The target is the Tat (twin-arginine translocation) pathway signal sequence protein from Spirosoma endophyticum.

Target sequence: MTEYNLNKLTRRKLINLAFTSAAFLAEVTQPAFKLELYYFEGHFIEVSYRKKKPVNEAVHWQICTVNHFPDSPDNTNYLTIYLTQITLPMGKMKN

Starting nanobody binder, numbered sequentially rather than by an antibody scheme: QVQLVESGGGLVQAGGSLRLSCAASRRIDNLDFMAWFRQAPGKEREFVAKIVWDTGATTYGDSVKGRFTISRDNAEYLVYLQMDSLKPEDTAVYYCAARSLYEIGGGYYVQDYWGQGTQVTVSS

Co-folded model of the target and the binder:
Amino acid sequence: MTEYNLNKLTRRKLINLAFTSAAFLAEVTQPAFKLELYYFEGHFIEVSYRKKKPVNEAVHWQICTVNHFPDSPDNTNYLTIYLTQITLPMGKMKN
Amino acid sequence: QVQLVESGGGLVQAGGSLRLSCAASRRIDNLDFMAWFRQAPGKEREFVAKIVWDTGATTYGDSVKGRFTISRDNAEYLVYLQMDSLKPEDTAVYYCAARSLYEIGGGYYVQDYWGQGTQVTVSS
């Protein structure tokens, strides 16, 4: 409803919202860095990660930032990294 | 080591149904959600469905909403995908995934688990 609804959430609650209630839209994965983009009721939520070396299992990713912004024409430039990675000649590159 | 194993894939005619299953080989500590993704040849991996482990709340990708249903058996660490009204464009390898979320020393960490995938082919 209001633009500050997500602004009232703690970092933990925003992470939980992204993982539990938001729709996954896109990701960008690099060897040591990952971005995930989610959508929840008129807002994008972006989670960034850095790679951590595991002790004896699969690689763990540490959450670095959790950002959000409204689904607005004024914010379309924040989506460019996802569109460039997705809209490049995808038959040549995976991820 | 946790292993996810998918089953239930196969060939089905358009308009038909399939039910996929995914089993974890053991308990998954701090399990946040389990999910299904799919990947068709030459395309990016696509989110299909997610179920929050402790509450059972579900989320679906737009392309499958209303046709697919994710469900779970908590005690057995099983997750299912009921696929109805199948279309040729649903043809893909379907992957089961799980995500654990840890809080350690004020930091948040995820660990992802993936199955090897099961082929679903929908003929016209």
């Amino acid at each position: 409803m209001t633009e500050y609804n997500l602004n009232k959430l703690t970092r933990r609650k925003l992470i939980n919202l992204a993982f539990t209630s938001a729709a996954f839209l896109a990701e960008v994965t690099q060897p040591a860095f990952k971005l995930e983009l989610y959508y929840f009721e008129g807002h994008f939520i972006e989670v960034s990660y850095r790679k951590k070396k595991p002790v004896n299992e699969a690689v763990h990713w540490q959450i670095c930032t959790v950002n959000h912004f409204p689904d607005s024409p004024d914010n379309t430039n924040y989506l460019t990294i996802y569109l460039t990675q997705i809209t490049l000649p995808m038959g040549k590159m995976k991820n | 080591q946790v292993q996810l194993v998918e089953s239930g894939g196969g060939l089905v005619q358009a308009g038909g149904s399939l039910r996929l299953s995914c089993a974890a080989s053991r308990r998954i500590d701090n399990l946040d959600f389990m999910a299904w993704f799919r990947q068709a040849p030459g395309k990016e991996r696509e989110f299909v469905a997610k179920i929050v482990w402790d509450t059972g709340a579900t989320t679906y990708g737009d392309s499958v909403k209303g046709r697919f249903t994710i469900s779970r058996d908590n005690a057995e660490y099983l997750v299912y995908l009921q696929m109805d009204s199948l279309k040729p464009e649903d043809t893909a390898v379907y992957y089961c995934a799980a995500r654990s979320l840890y809080e350690i020393g004020g930091g948040y960490y995820v660990q992802d688990y993936w199955g090897q995938g099961t082929q679903v082919t929908v003929s016209s």

All structures and changes in binding described here are computed predictions, not measurements.

## Candidate 1

Is binding better after Glu103Asp/Tyr108His/Asp112Asn in the binder's CDR3? No, it is predicted to be far worse. In the starting design, our first template, Glu103 and Asp112 form salt bridges with target Arg12 and Lys34, while Tyr108 lies against target Arg12, Ile15 and Ile63. Shortening one acid, neutralizing the other and making the ring more polar could each hurt, but the candidate has no reliable pose to inspect.

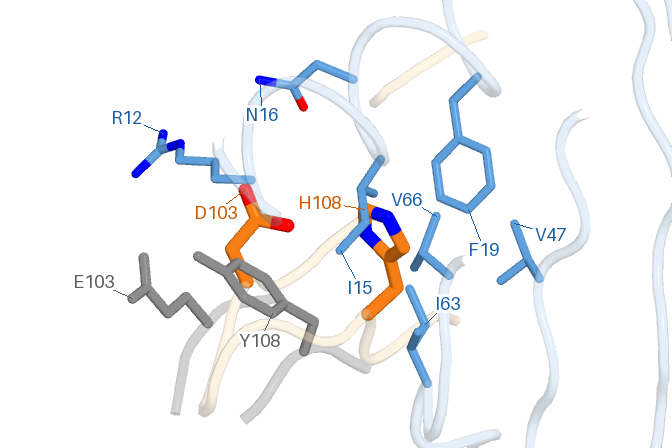
Tyr108His and Glu103Asp laid onto the template's pose near target Arg12, Ile15 and Ile63, with old side chains gray, new ones orange and target residues blue. These views use one predicted model apiece and draw its polar contacts as dashes; the text goes by what most predictions agree on, which may be fewer bonds.

## Candidate 2

Does Tyr108Phe/Gln111Asp help or harm? It helps, by prediction, and this becomes the template. Phe108 keeps the tyrosine's packing and its backbone hydrogen bond to target Ile63, and also reaches target Arg11. Asp111 retains the glutamine's hydrogen bond to target His60 and now touches target Ala58. An acid is a natural partner for histidine, though this pair alone cannot show which change matters.

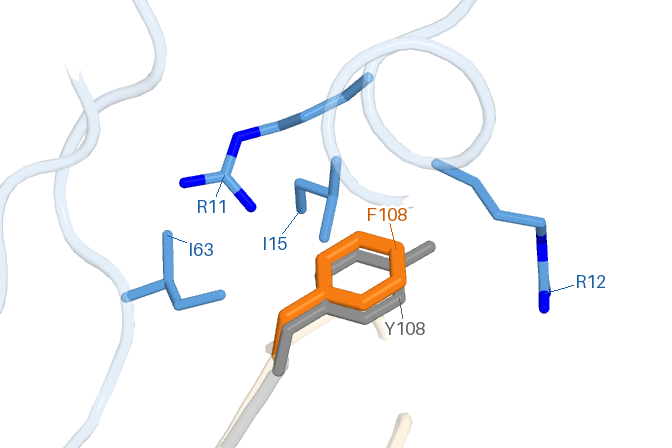
Tyr108Phe beside target Arg11, Arg12, Ile15 and Ile63.

## Candidate 3

Is Leu101Phe likely to make the binder stickier? Yes, likely stickier, and the change joins the template. In CDR3, Leu101 touches Ile15 and Phe19 on the target's helix. Phenylalanine keeps both and extends to Ile63 on a target strand. The larger ring probably fills this hydrophobic patch better, outweighing the loss of binder Arg45's salt bridge to target Glu27.

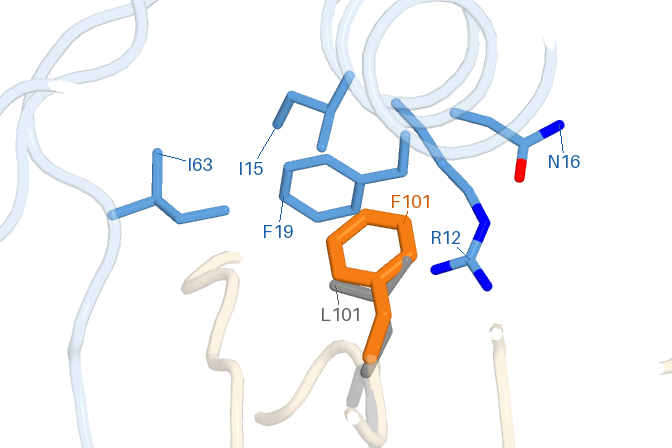
Leu101Phe among target Ile15, Phe19 and Ile63.

## Candidate 4

Does Asp32Asn/Phe101Leu/Asp111Lys make a better or a worse binder? A worse one, as modelled. In CDR1, Asn32 settles against target Phe19, which the aspartate only grazes. However, Leu101 falls short of target Ile63, and Lys111 lies against target His60 without the aspartate's hydrogen bond. Undoing the previous gain plausibly explains part of the decline.

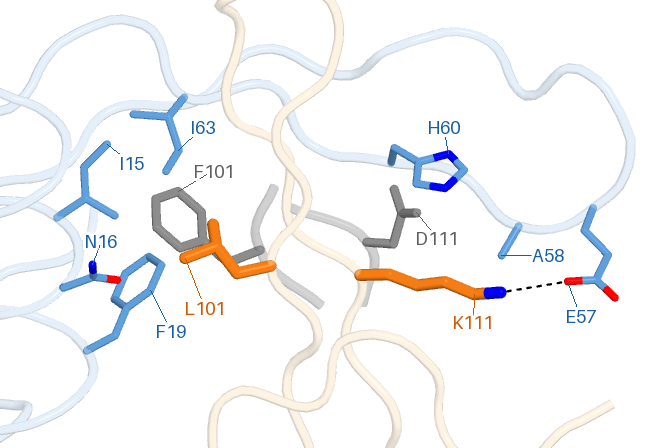
Phe101Leu and Asp111Lys with target Ile15, Phe19, His60 and Ile63.

## Candidate 5

Does binding improve with Asp32Tyr/Tyr109Asn/Val110Phe? No, the prediction is much worse. In the template, Asp32 is peripheral, Tyr109 rests on target His60 and Gln62, and Val110 sits among target Phe19, Tyr49 and Trp61. Removing a ring at 109 or crowding one in at 110 could be responsible, but no dependable pose emerges.

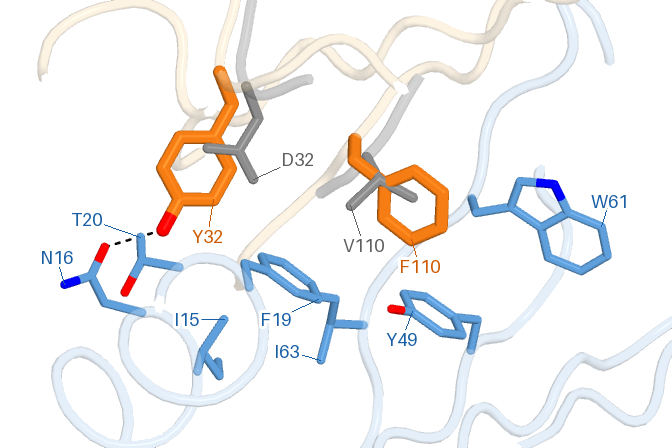
Val110Phe and Asp32Tyr near target Asn16, Phe19, Tyr49 and Trp61.

## Candidate 6

Does Val110Tyr alone help or harm? It harms predicted binding severely. Besides nestling among three target aromatics, Val110 makes a backbone hydrogen bond to target Trp61. With tyrosine there, the binder again finds no convincing placement. The space probably suits a compact side chain and cannot take a ring.

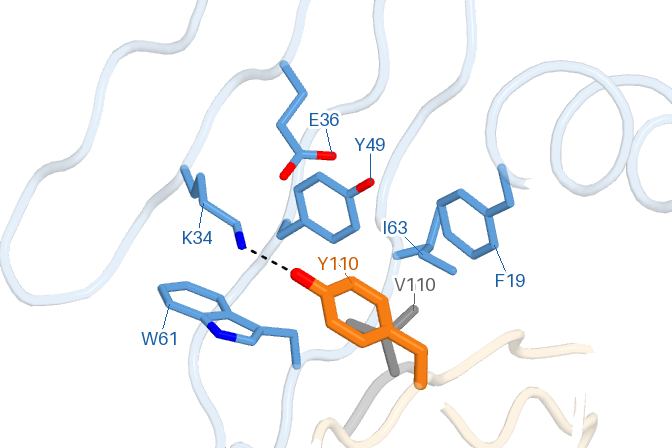
Val110Tyr with target Phe19, Tyr49 and Trp61.

## Candidate 7

Is Phe101Leu/Asp111His likely to tighten binding? No, it is likely to be far weaker. Leu101 holds only target Phe19, giving up Ile15 and Ile63. His111 hydrogen-bonds to the backbone of target Val59 instead of to His60, and binder Val110 loses its packing against target Trp61. CDR3 appears to loosen at several points together.

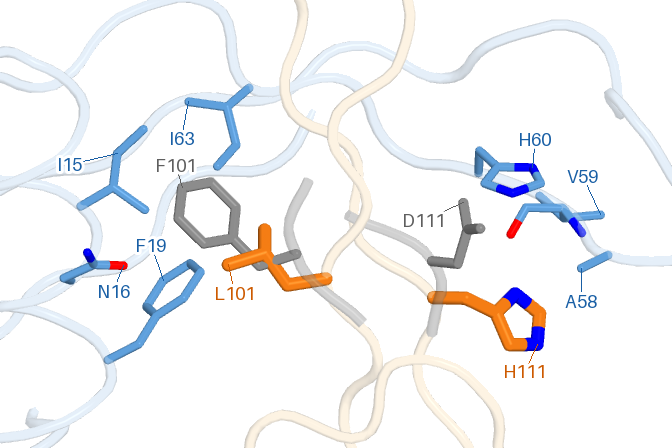
Phe101Leu and Asp111His near target Ile15, Phe19, Val59, His60 and Ile63.

## Candidate 8

Is the binder better or worse with Phe108Tyr? Neither; its predicted binding stays comparable, and the template keeps Phe108. Tyrosine loses target Arg11 but preserves the contacts with Arg12, Ile15 and Ile63. The hydroxyl seems to matter little, which suggests that Gln111Asp supplied most of the gain in candidate 2.

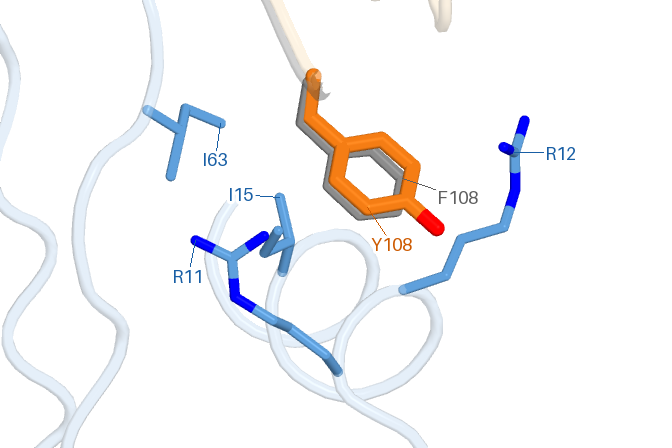
Phe108Tyr against target Arg11, Arg12, Ile15 and Ile63.

## Candidate 9

Is binding better after Glu103Tyr/Asp111Glu? No, it is computed to be far worse. Tyr103 merely brushes target Arg12, where the glutamate forms a salt bridge. Glu111 keeps the negative charge but loses the hydrogen bond to target His60, perhaps because it is too long. Binder Phe101 also slips off target Ile63, so the cause cannot be singled out.

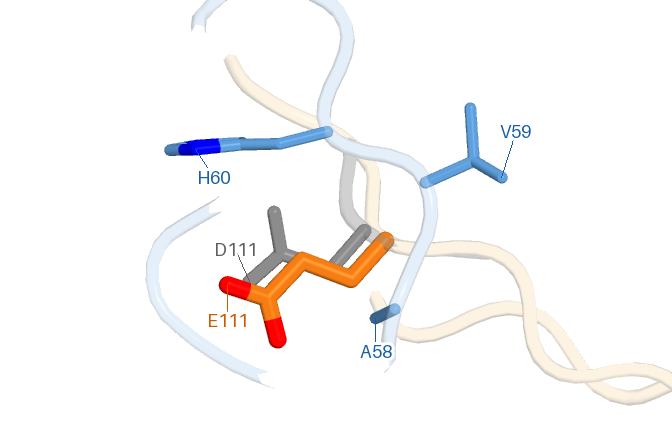
Asp111Glu beside target Ala58, Val59 and His60.

## Candidate 10

Does Asp32Tyr/Phe33Tyr/Asp111Ile help or harm? Neither, really, in the prediction, so the template stands. Both CDR1 positions go from glancing contact to packing on target Phe19, and Tyr32 also touches target Thr20 and hydrogen-bonds to target Asn16. Ile111 rests on target His60, but its hydrocarbon side chain cannot hydrogen-bond. Gains on the helix may offset losses in CDR3.

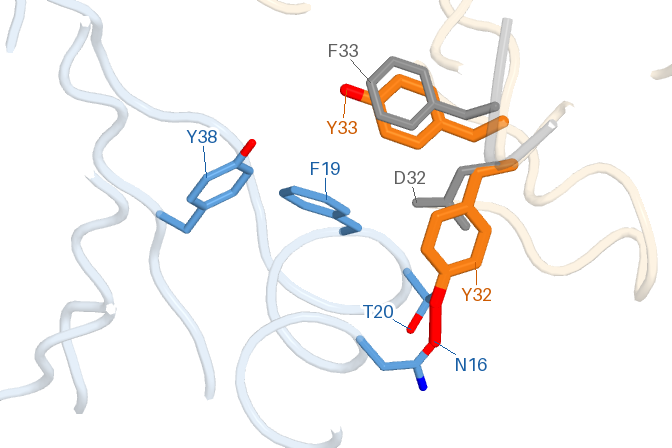
Asp32Tyr and Phe33Tyr near target Asn16, Phe19 and Thr20.

## Candidate 11

Should Asp32Glu/Ala57Lys/Tyr109Phe make the binder stickier? Yes, it is expected to, and all three changes enter the template. The longer Glu32 packs against target Phe19, and Lys57 in CDR2 reaches target Ser21, where alanine has no lasting contact. Phe109 touches target His60 and Gln62 just as tyrosine does, and binder Arg45 regains its salt bridge with target Glu27. Broader coverage of the helix may help, but no change is tested alone.

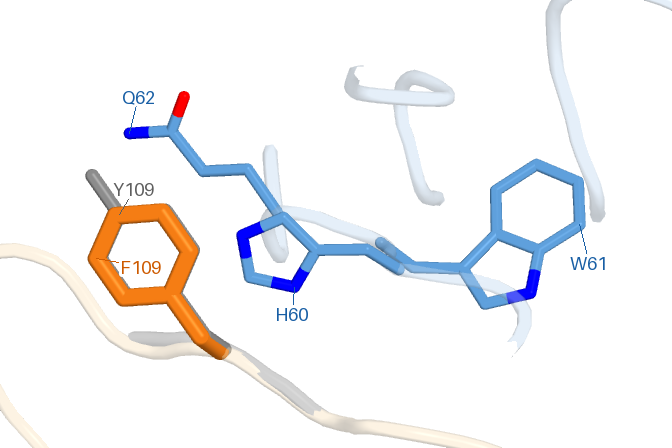
Tyr109Phe next to target His60, Trp61 and Gln62.

## Candidate 12

Does Phe33Val/Asp112Gln give a better or a worse binder? A worse binder is predicted. The smaller Val33 touches target Thr20 instead of Phe19, and binder Glu32 shifts the same way. Gln112 keeps the backbone hydrogen bond to target Val59 but has no charge to pair with target Lys34. Escaping the like charge of target Glu36 apparently does not repay these losses.

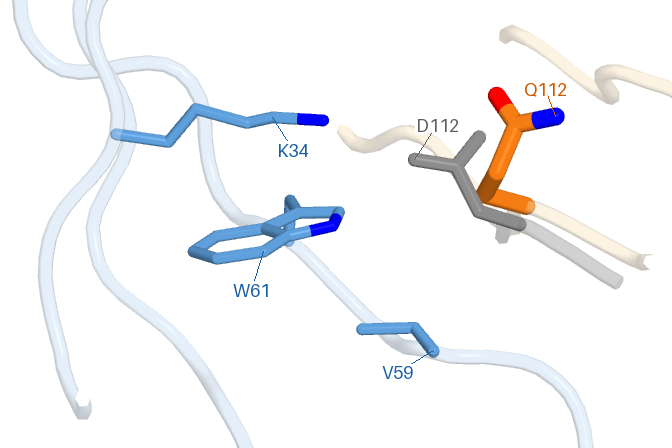
Asp112Gln with target Lys34, Val59 and Trp61.

## Candidate 13

Does binding improve after Gly105Asp? No, it is essentially unchanged in the model, and Gly105 stays. Neither residue makes a steady contact with the target from this part of CDR3, so the added charge presumably has nothing to act on.

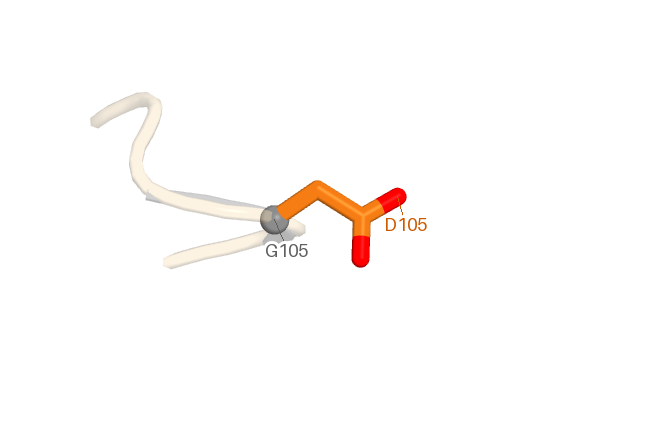
Gly105Asp, with no target residue close enough to be drawn.

## Candidate 14

Does Asp112Asn/Tyr113Arg help or harm? It does great harm to computed binding. Asn112 forfeits the salt bridge with target Lys34, Arg113 touches target Ala58 as the tyrosine does, and binder Phe101 loses target Ile63. Every candidate that neutralizes Asp112 fares worse, which suggests that its charge matters, although other changes always accompany it.

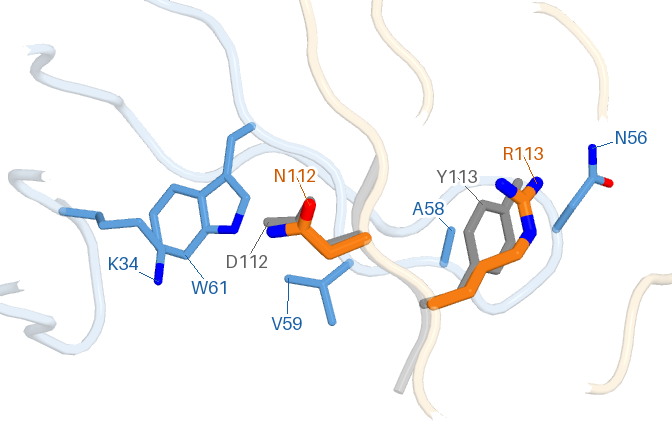
Asp112Asn and Tyr113Arg near target Lys34, Ala58 and Val59.

## Candidate 15

Is Asp111Arg likely to strengthen binding? No, it is likely to weaken it greatly. The binder adopts a different pose, with Arg111 against target Phe19 and away from Ala58 and His60. A long, positive side chain seems a poor fit for the place the short acid occupies.

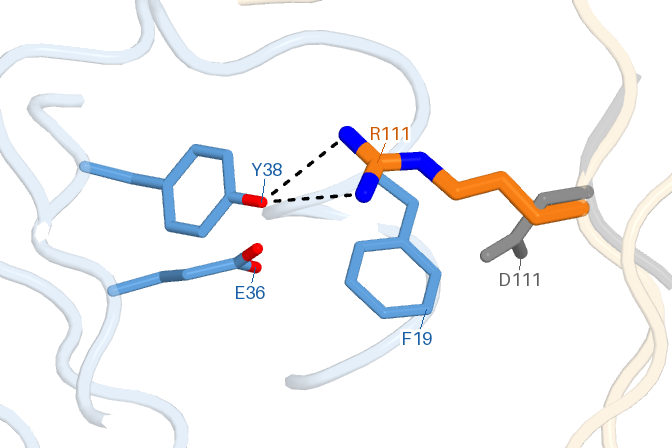
Asp111Arg, with the old binder laid onto the new pose, near target Phe19, Glu36 and Tyr38.

## Candidate 16

Is the binder better or worse after Glu32Tyr/Phe108Glu/Asp111Ser? Worse, according to the prediction. Tyr32 adds contact with target Thr20 and a hydrogen bond to target Asn16, and Ser111 still hydrogen-bonds to target His60 but leaves Ala58. Glu108 gains a salt bridge with target Arg11 and stops packing on Arg12, while binder Phe101 and Phe109 lose target Ile63 and His60, respectively. An acid may be a poor substitute for a ring beside the target's two isoleucines.

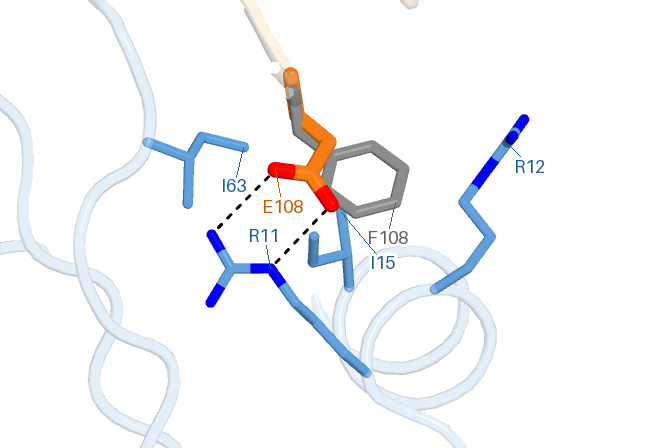
Phe108Glu with target Arg11, Arg12, Ile15 and Ile63.

## Candidate 17

Is binding better after Tyr102Leu? No, it is predicted to be far worse. Tyr102 in CDR3 hydrogen-bonds to target His60, whereas leucine makes no lasting target contact. The pose shifts, and binder Glu32, Lys57 and Phe101 lose target Phe19, Ser21 and Ile63, respectively. The tyrosine probably helps position the whole binder.

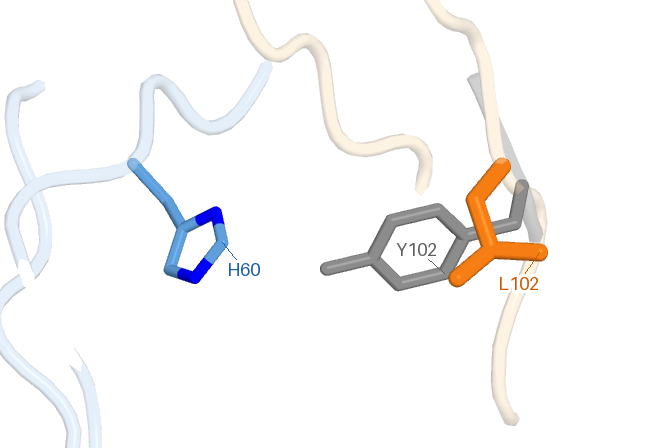
Tyr102Leu beside target His60.

## What the target asks of a binder

The best design overall is candidate 11, predicted to bind far better than the start. It carries Asp32Glu/Ala57Lys/Leu101Phe/Tyr108Phe/Tyr109Phe/Gln111Asp.

Final sequence: QVQLVESGGGLVQAGGSLRLSCAASRRIDNLEFMAWFRQAPGKEREFVAKIVWDTGKTTYGDSVKGRFTISRDNAEYLVYLQMDSLKPEDTAVYYCAARSFYEIGGGFFVDDYWGQGTQVTVSS

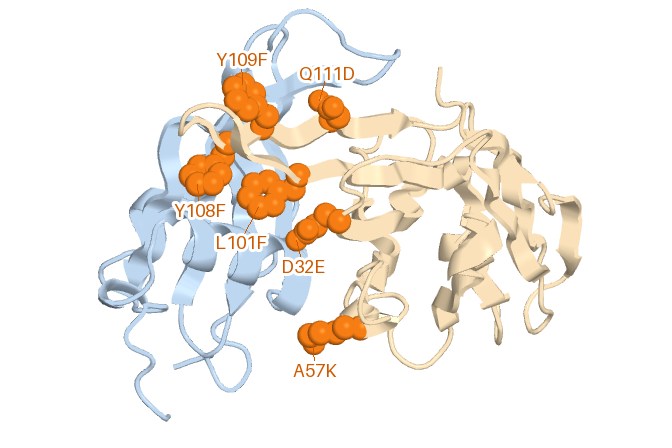
The final complex, with the target pale blue, the binder pale orange and side chains that differ from the start as orange spheres.

The predictions favor a CDR3 that spans the target's helix and strands, with backbone hydrogen bonds from binder positions 108, 110 and 112 to target Ile63, Trp61 and Val59. The hydrophobic patch of target Ile15, Phe19 and Ile63 is best served by phenylalanine at binder position 101, either phenylalanine or tyrosine at 108, and a compact valine at 110. Target His60 is well met by hydrogen bonds from binder Tyr102 and Asp111, with a ring at 109 alongside.

The favored designs also keep salt bridges from binder Glu103, Asp112 and Arg99 to target Arg12, Lys34 and Glu36, respectively, though none is tested in isolation. Around this core, binder Glu32, Phe33 and Lys57 add contact with the helix, and framework Phe37 and Phe47 cover target Phe24.

The predictions argue most directly against a bulky ring at binder position 110, arginine at 111, leucine at 102 and a return to leucine at 101. Less certainly, they discourage lysine, histidine or glutamate at 111, an acid at 108, and removing the charge at 103 or 112.